User: What surface does this minibinder cover on the PRC barrel domain of ribosome maturation factor RimM from Chromohalobacter salexigens?

Target: PGDYYWYQLEGLRVETLDGECLGQVNYLFETGANDVLVIRPSEASLDERERLLPFLPDDVIRQVDLDAGRMIVDWDPEF

Starting binder: SLNMSKIELFEEEREFFKTAIKSDLEVKLEEAKNGGSDINLERLINSVGVYVENYGEDGVTFEDVYEEVMSRAGSPREAIEILLDLLN

Folding the sequences together gives this model.
């Protein structure tokens, strides 16, 4: 429940709670605490920004749906 | 006020991501020093570039990060050292 191999997360469509598309997971990198997601813009994304998101289950990361190819995040697109 | 709280959250995220990227770079630097595994330098450059585009205050762009590394680094170790310096 929140334990994923990184290859499973790469390519997932990333959407905010309001349904705004931030793009797709490009890759992750490890820290001493939590991993960080790097999100690249995609054809469907709201803008052309590449973003950093902390991989914080039940906080920032609200749903990971591998079958649908989607990740739902609680994130302000302006950050 | 609400605007001040949002500014504080931005500053917290800036410091969080800077620390996170430096940590990743430091691990990769030690690997480079020890003849370790393959280092994905493209991703390290990209991570720093994304950080500076989103949180940088000095007008440094992604292209500036890329050019600095590619023009000055003669090895993965040197590239990582340059990236760490750019974050200070």
């Amino acid at each position: 429940p929140g334990d994923y191999y990184w290859y499973q997360l790469e390519g997932l469509r990333v959407e905010t709670l309001d349904g705004e598309c931030l793009g797709q997971v490009n890759y992750l990198f490890e820290t001493g605490a939590n991993d960080v997601l790097v999100i690249r813009p995609s054809e469907a994304s709201l803008d052309e920004r590449e973003r950093l998101l902390p991989f914080l289950p039940d906080d920032v990361i609200r749903q990971v749906d591998l079958d649908a190819g989607r990740m739902i995040v609680d994130w302000d697109p302006e950050f | 006020s609400l605007n001040m709280s949002k500014i504080e959250l931005f500053e917290e995220e800036r410091e969080f991501f800077k620390t996170a990227i430096k940590s990743d770079l430091e691990v990769k630097l030690e690997e480079a020093k020890n003849g370790g595994s393959d280092i994905n330098l493209e991703r390290l450059i990209n991570s720093v570039g994304v950080y500076v585009e989103n949180y940088g205050e000095d007008g440094v762009t992604f292209e500036d990060v890329y050019e600095e590394v590619m023009s000055r680094a003669g090895s993965p170790r040197e590239a990582i050292e340059i990236l760490l310096d750019l974050l200070n």

Model: It covers a largely hydrophobic stretch of target strands, including Y27, F29, L52 and P54, and neighboring loops carrying W75, D76, E78 and F79. The binder's first helix runs from target F79 to F29, while its second lies over target Y27 and R49 through L52. All structures and effects here come from comparing computed predictions, not from measurement.

User: Tighter or looser binding after F10W/E13W/S47I?

Model: Neither, really, in the prediction. Binder W10 leans more on target F79, and W13 extends glutamate's reach to target P54, L56 and V60. Binder I47 meets target F29 but gives up serine's hydrogen bonds to Y27. Gains and losses may cancel. The start remains the parent sequence, the best so far, on which each new design is built.

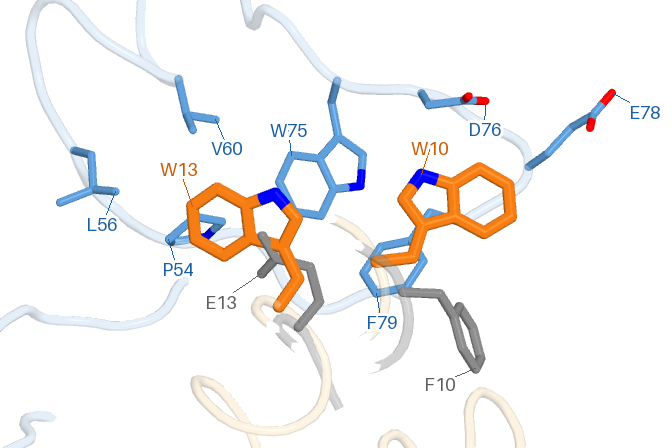
E13W and F10W, with old side chains in gray, new ones in orange, and target residues including P54, W75 and F79 in blue. Here and below, any dashes link polar atoms that lie close in one sampled model; the text goes by what most predictions agree on, which may be fewer bonds.

User: Does S47V/D58S compromise binding relative to the parent sequence?

Model: No, it is predicted to match it. In the second helix, valine trades serine's side-chain hydrogen bond to target Y27 for nonpolar contact with F29, keeping the backbone bond. Binder loop position 58 has no lasting contact either way. Neither change is kept.

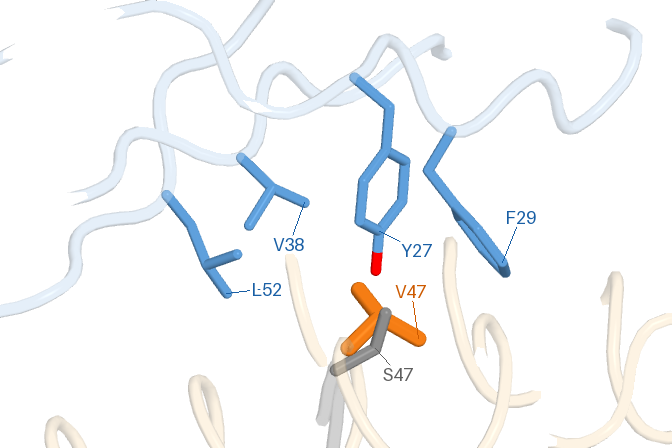
S47V beside target Y27, F29, V38 and L52.

User: Would F16L/R43W/V50W help or hurt the interaction?

Model: Hurt, badly, by prediction. In the parent sequence, F16 rests on target P54, R43 on Y27, and V50 on E50 through L52. The variant cannot be placed reliably, so crowding by the two tryptophans is only a guess.

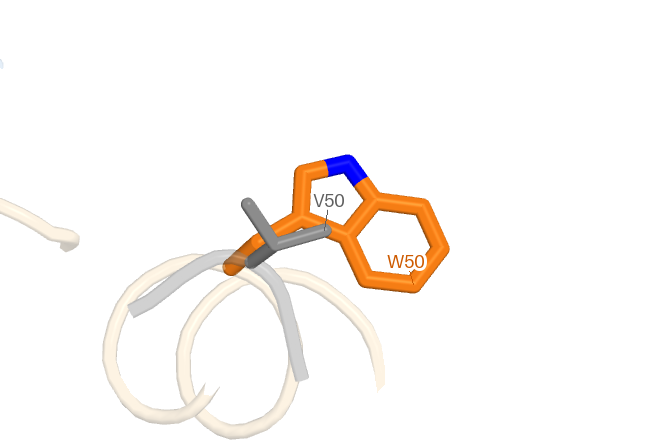
V50W, with the old binder laid onto the new pose and no target residue near enough to draw.

User: If A20Q/D24W were built, would it beat the parent sequence?

Model: Probably not; it is expected to fall far short. Binder A20 and D24, in the first helix, sit against target T31 and F29 respectively. Larger side chains may not fit there, though no dependable arrangement emerges to confirm it.

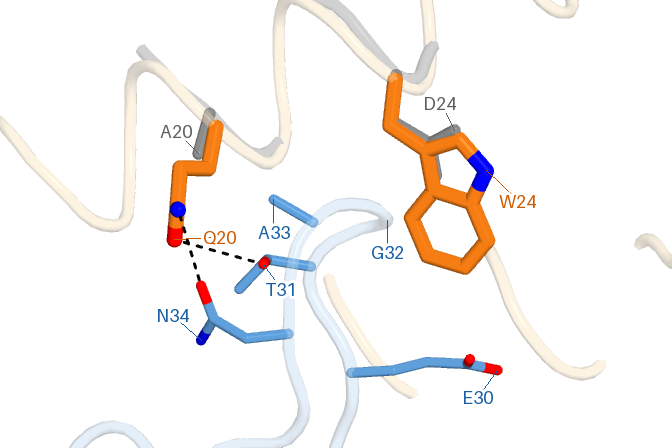
A20Q and D24W near target E30 through N34, with the old binder laid onto the new pose.

User: Suppose K6V/L9F/A20W were present. Would this become a poorer binder?

Model: Yes, a much poorer one in the model. Binder K6 loses its salt bridges to target D76 and E78, and the contacts of L9 with target F79 and A20 with target T31 vanish. The binder sits differently, with none of the new residues steadily engaged. Lost charge pairing or bulk at position 20 could be responsible.

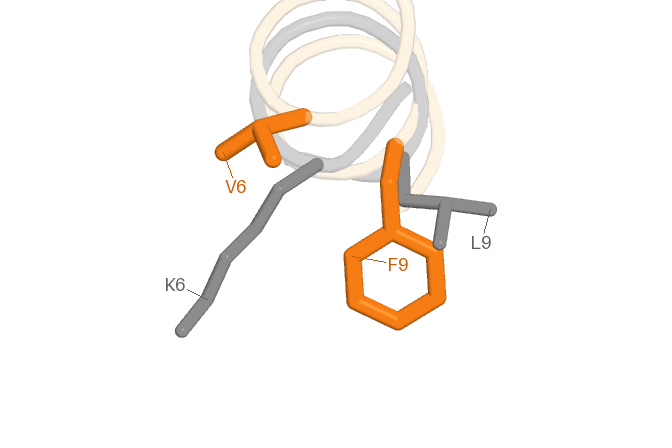
K6V and L9F, with the old binder overlaid on the new pose and no target residue within drawing range.

User: How would binding shift with K6N/V50D?

Model: It is predicted to weaken sharply, leaving no trustworthy placement. Asparagine cannot replace lysine's salt bridges, and aspartate would put a negative charge where valine meets target E50 and L52. Either could be costly.

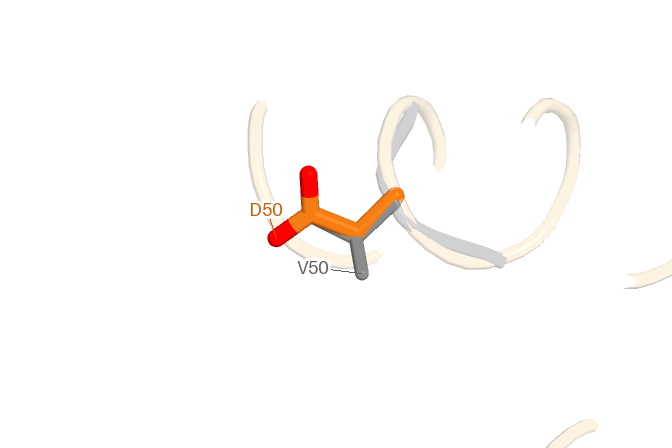
V50D, with the old binder superimposed on the new pose and no target residue close enough to show.

User: Tighter or looser after R43K/N46M?

Model: Much looser, as modelled. Binder K43 preserves arginine's contacts with target Y27, but M46 cannot reproduce asparagine's hydrogen bonds to target Y27 and E50. Farther away, binder K6 loses target D76. The polar group at 46 may matter, although that change is not tested alone.

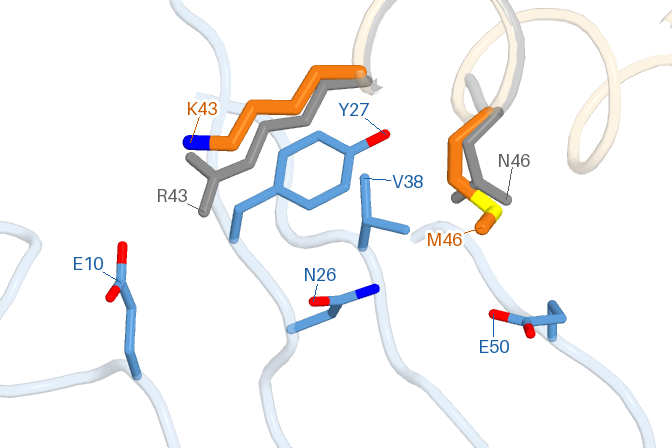
N46M and R43K near target E10, Y27 and E50.

User: Does E12F/V50I compromise binding?

Model: Yes, predicted binding suffers. Binder position 12 has no steady contact before or after, and I50 touches the same target residues as valine. Binder K6 loses target D76 and F79, and A20 loses target T31, but the local contacts do not explain why.

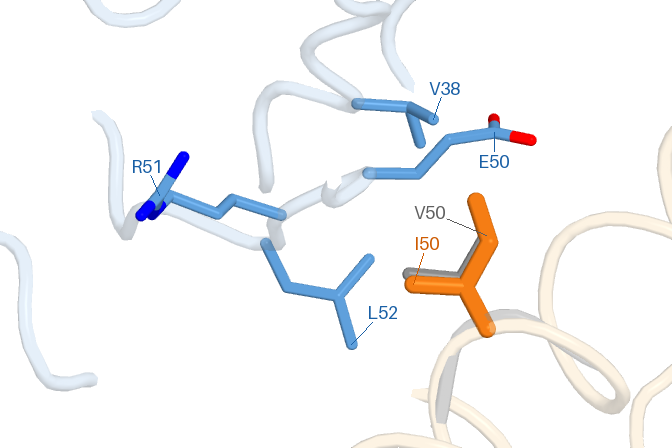
V50I against target V38, E50, R51 and L52.

User: Would N46I/N54R help or hurt?

Model: Hurt, with a large predicted loss. Both asparagines make hydrogen bonds from the second helix, N46 to target Y27 and E50, and N54 to target R49 and the E50 backbone. Isoleucine's side chain cannot do so, and arginine may repel target R49, but the variant's position is too uncertain to tell.

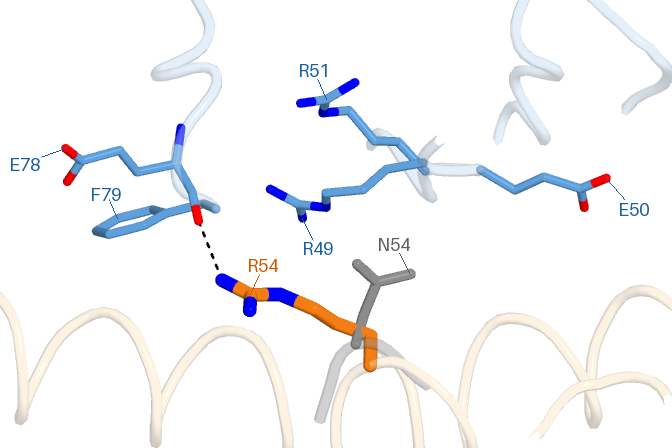
N54R with target R49, E50, R51, E78 and F79.

User: Assuming N46L/V50I were built, would it outdo the parent sequence?

Model: Probably not; it falls short in the prediction. Binder L46 still lies against target Y27 but lacks asparagine's hydrogen bonds, while I50 keeps valine's partners. Binder K6 again loses target D76. This fits a polar preference at 46 without proving one.

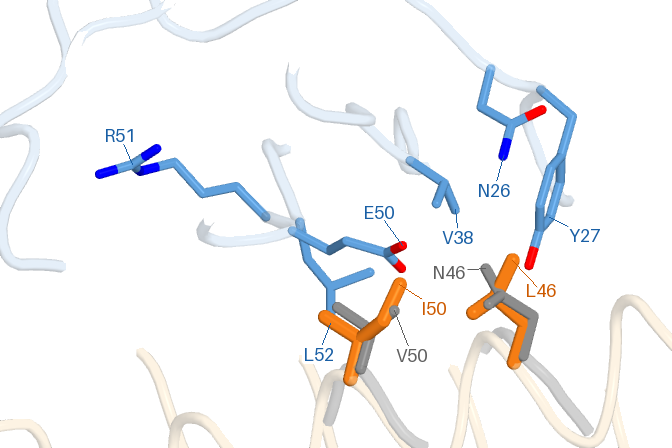
V50I and N46L beside target Y27, E50, R51 and L52.

User: Suppose it carried E13Y/V50I/F62L. Would it be a poorer binder?

Model: No, a better one by prediction, and this becomes the parent sequence. Binder Y13 keeps target W75 and F79 and adds P54, a ring-rich patch that plausibly suits an aromatic better than glutamate. Binder I50 has unchanged partners, and L62, in the third helix, grazes target E50. The bond from binder N46 to target E50 disappears, so it seems dispensable. Since V50I also appears in two poorer designs, tyrosine is a tempting explanation, but no change is isolated.

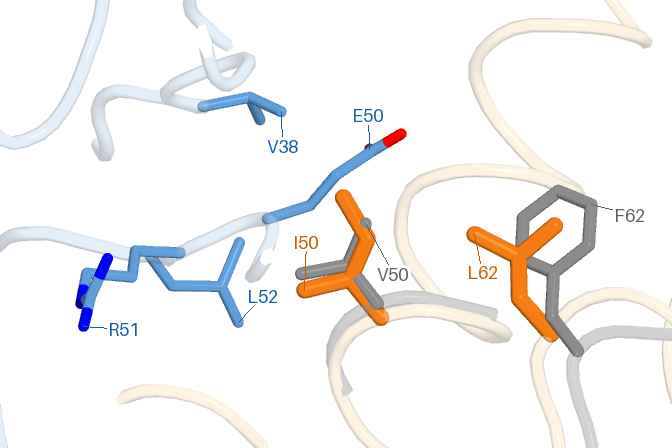
V50I and F62L with target V38, E50, R51 and L52.

User: How would binding shift with Y13I/R43M/I50Q?

Model: It is expected to weaken greatly. The design removes the ring against target W75, the arginine on target Y27 and a hydrophobic partner for target L52. With no reliable model of the complex, the blame cannot be divided.

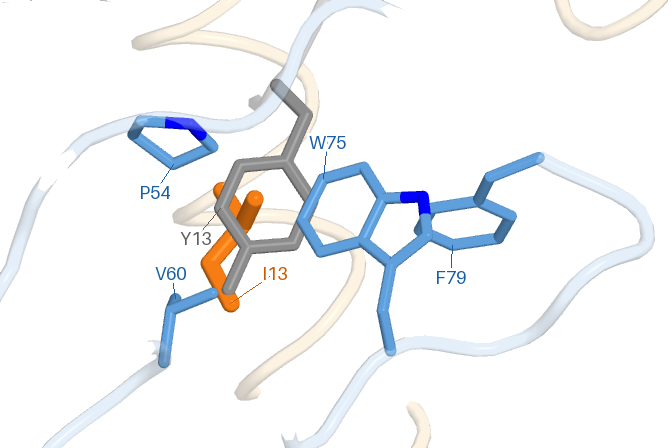
Y13I with target P54, V60, W75 and F79.

User: Tighter or looser after L44M/S47V?

Model: Tighter, as computed, and both changes join the parent sequence. Binder V47 drops serine's hydrogen bonds to target Y27 and offers a nonpolar surface to target F29, which M44 now brushes. Along the first helix, Y13, F16 and A20 gain target V60, L56 and N34 respectively, though some other contacts lapse. S47V makes no difference in its earlier pairing, so the benefit may depend on M44 or the newer background.

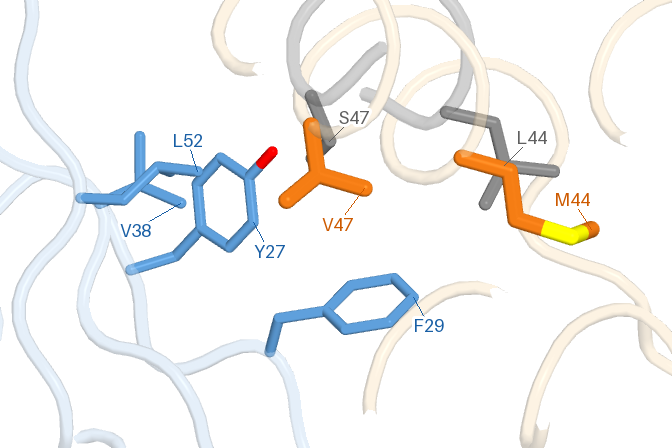
S47V and L44M near target Y27, F29, V38 and L52.

User: Does L9K/V60L compromise binding?

Model: No, the predictions are about level, and the parent sequence stays. Binder K9 touches target F79 as leucine does, presumably through its hydrocarbon stem. The binder's loop position 60 remains unengaged, and N54 loses its bond to target R49 without evident cost.

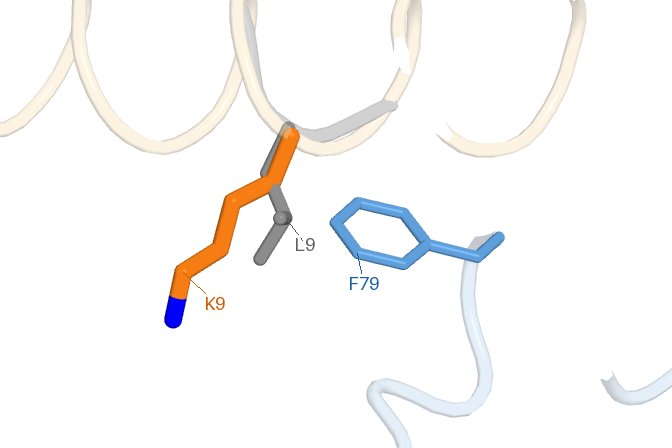
L9K beside target F79.

User: Would L9K/Y51F help or hurt?

Model: Neither, really, in the model, so neither is kept. Binder K9 again meets target F79, while F51 has less contact with target L52 than tyrosine does. Binder N46 regains its bond to target E50 as N54 loses target R49, perhaps an even exchange.

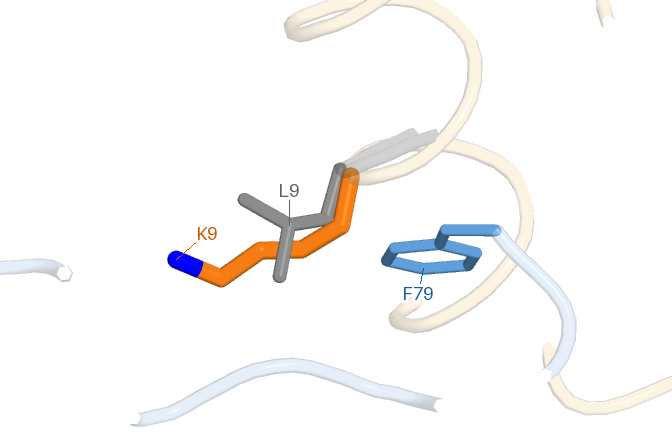
L9K and target F79 in this design.

User: If D24E/A32L were built, would it beat the parent sequence?

Model: Most likely, though the predicted gain is slight. Both changes carry forward. Binder E24 keeps aspartate's contacts with target F29 and T31, L32 makes no lasting contact, and I21 returns to target F29. Glutamate's extra length or the stronger helix preference it brings may help, but the contacts settle little.

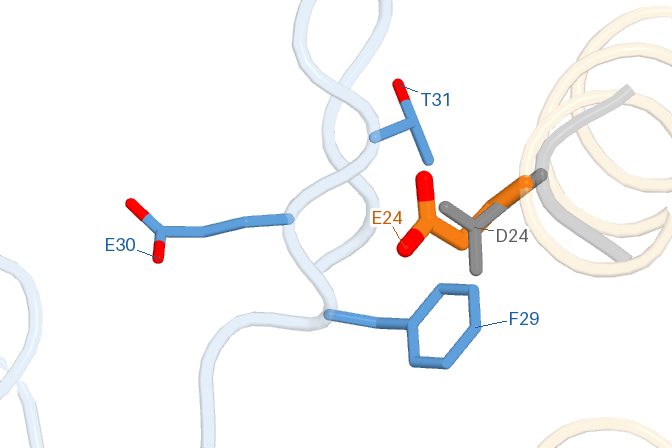
D24E beside target F29, E30 and T31.

User: Suppose F17R/I50F were present. Would binding be poorer?

Model: Yes, far poorer by prediction, with no convincing placement. Binder F17 normally nestles among target V36, L52, L53, P54 and W75, where burying a charge is probably expensive. Phenylalanine may also be too large for binder position 50.

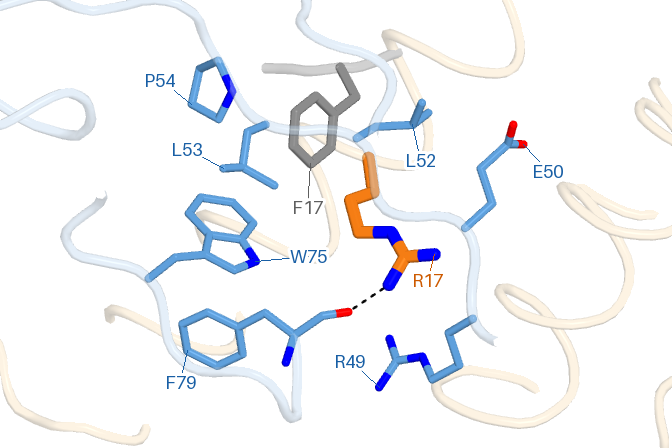
F17R with target residues including L52, L53, P54 and W75.

User: Which design ranks best overall?

Model: The one carrying E13Y/D24E/A32L/L44M/S47V/V50I/F62L, which has a confidently modelled interface and is predicted to bind far better than the start.

Its sequence is: SLNMSKIELFEEYREFFKTAIKSELEVKLEELKNGGSDINLERMINVVGIYVENYGEDGVTLEDVYEEVMSRAGSPREAIEILLDLLN

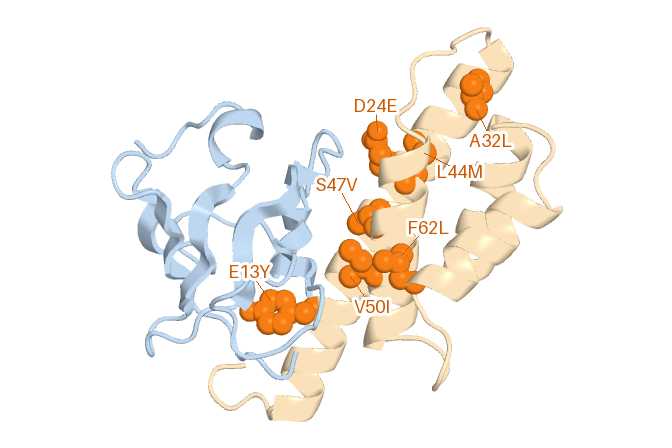
The final complex, with the target pale blue, the binder pale orange, and side chains that differ from the start as orange spheres.

User: What does this target want from a binder?

Model: The predictions favor an aromatic center on the first helix: F17 in the target's hydrophobic cluster, Y13 against target P54, W75 and F79, and F16 by target P54 and L56. Flanking these, they favor a positive residue at 6 for target D76 and E78, a small one at 20, and perhaps glutamate at 24. Position 9 accepts leucine or lysine.

On the second helix, they favor modest branched hydrophobics, V47 for target F29 and I50 for target L52, bordered by polar groups. Binder R43 engages target E10 and Y27, N46 bonds to target Y27, and N54 to target R49 and the E50 backbone.

They disfavor designs with charge at 17, bulk at 20, polar or aromatic residues at 50, or replacements of K6, R43 or N46. Because every design combines changes, these preferences are inferences about each position.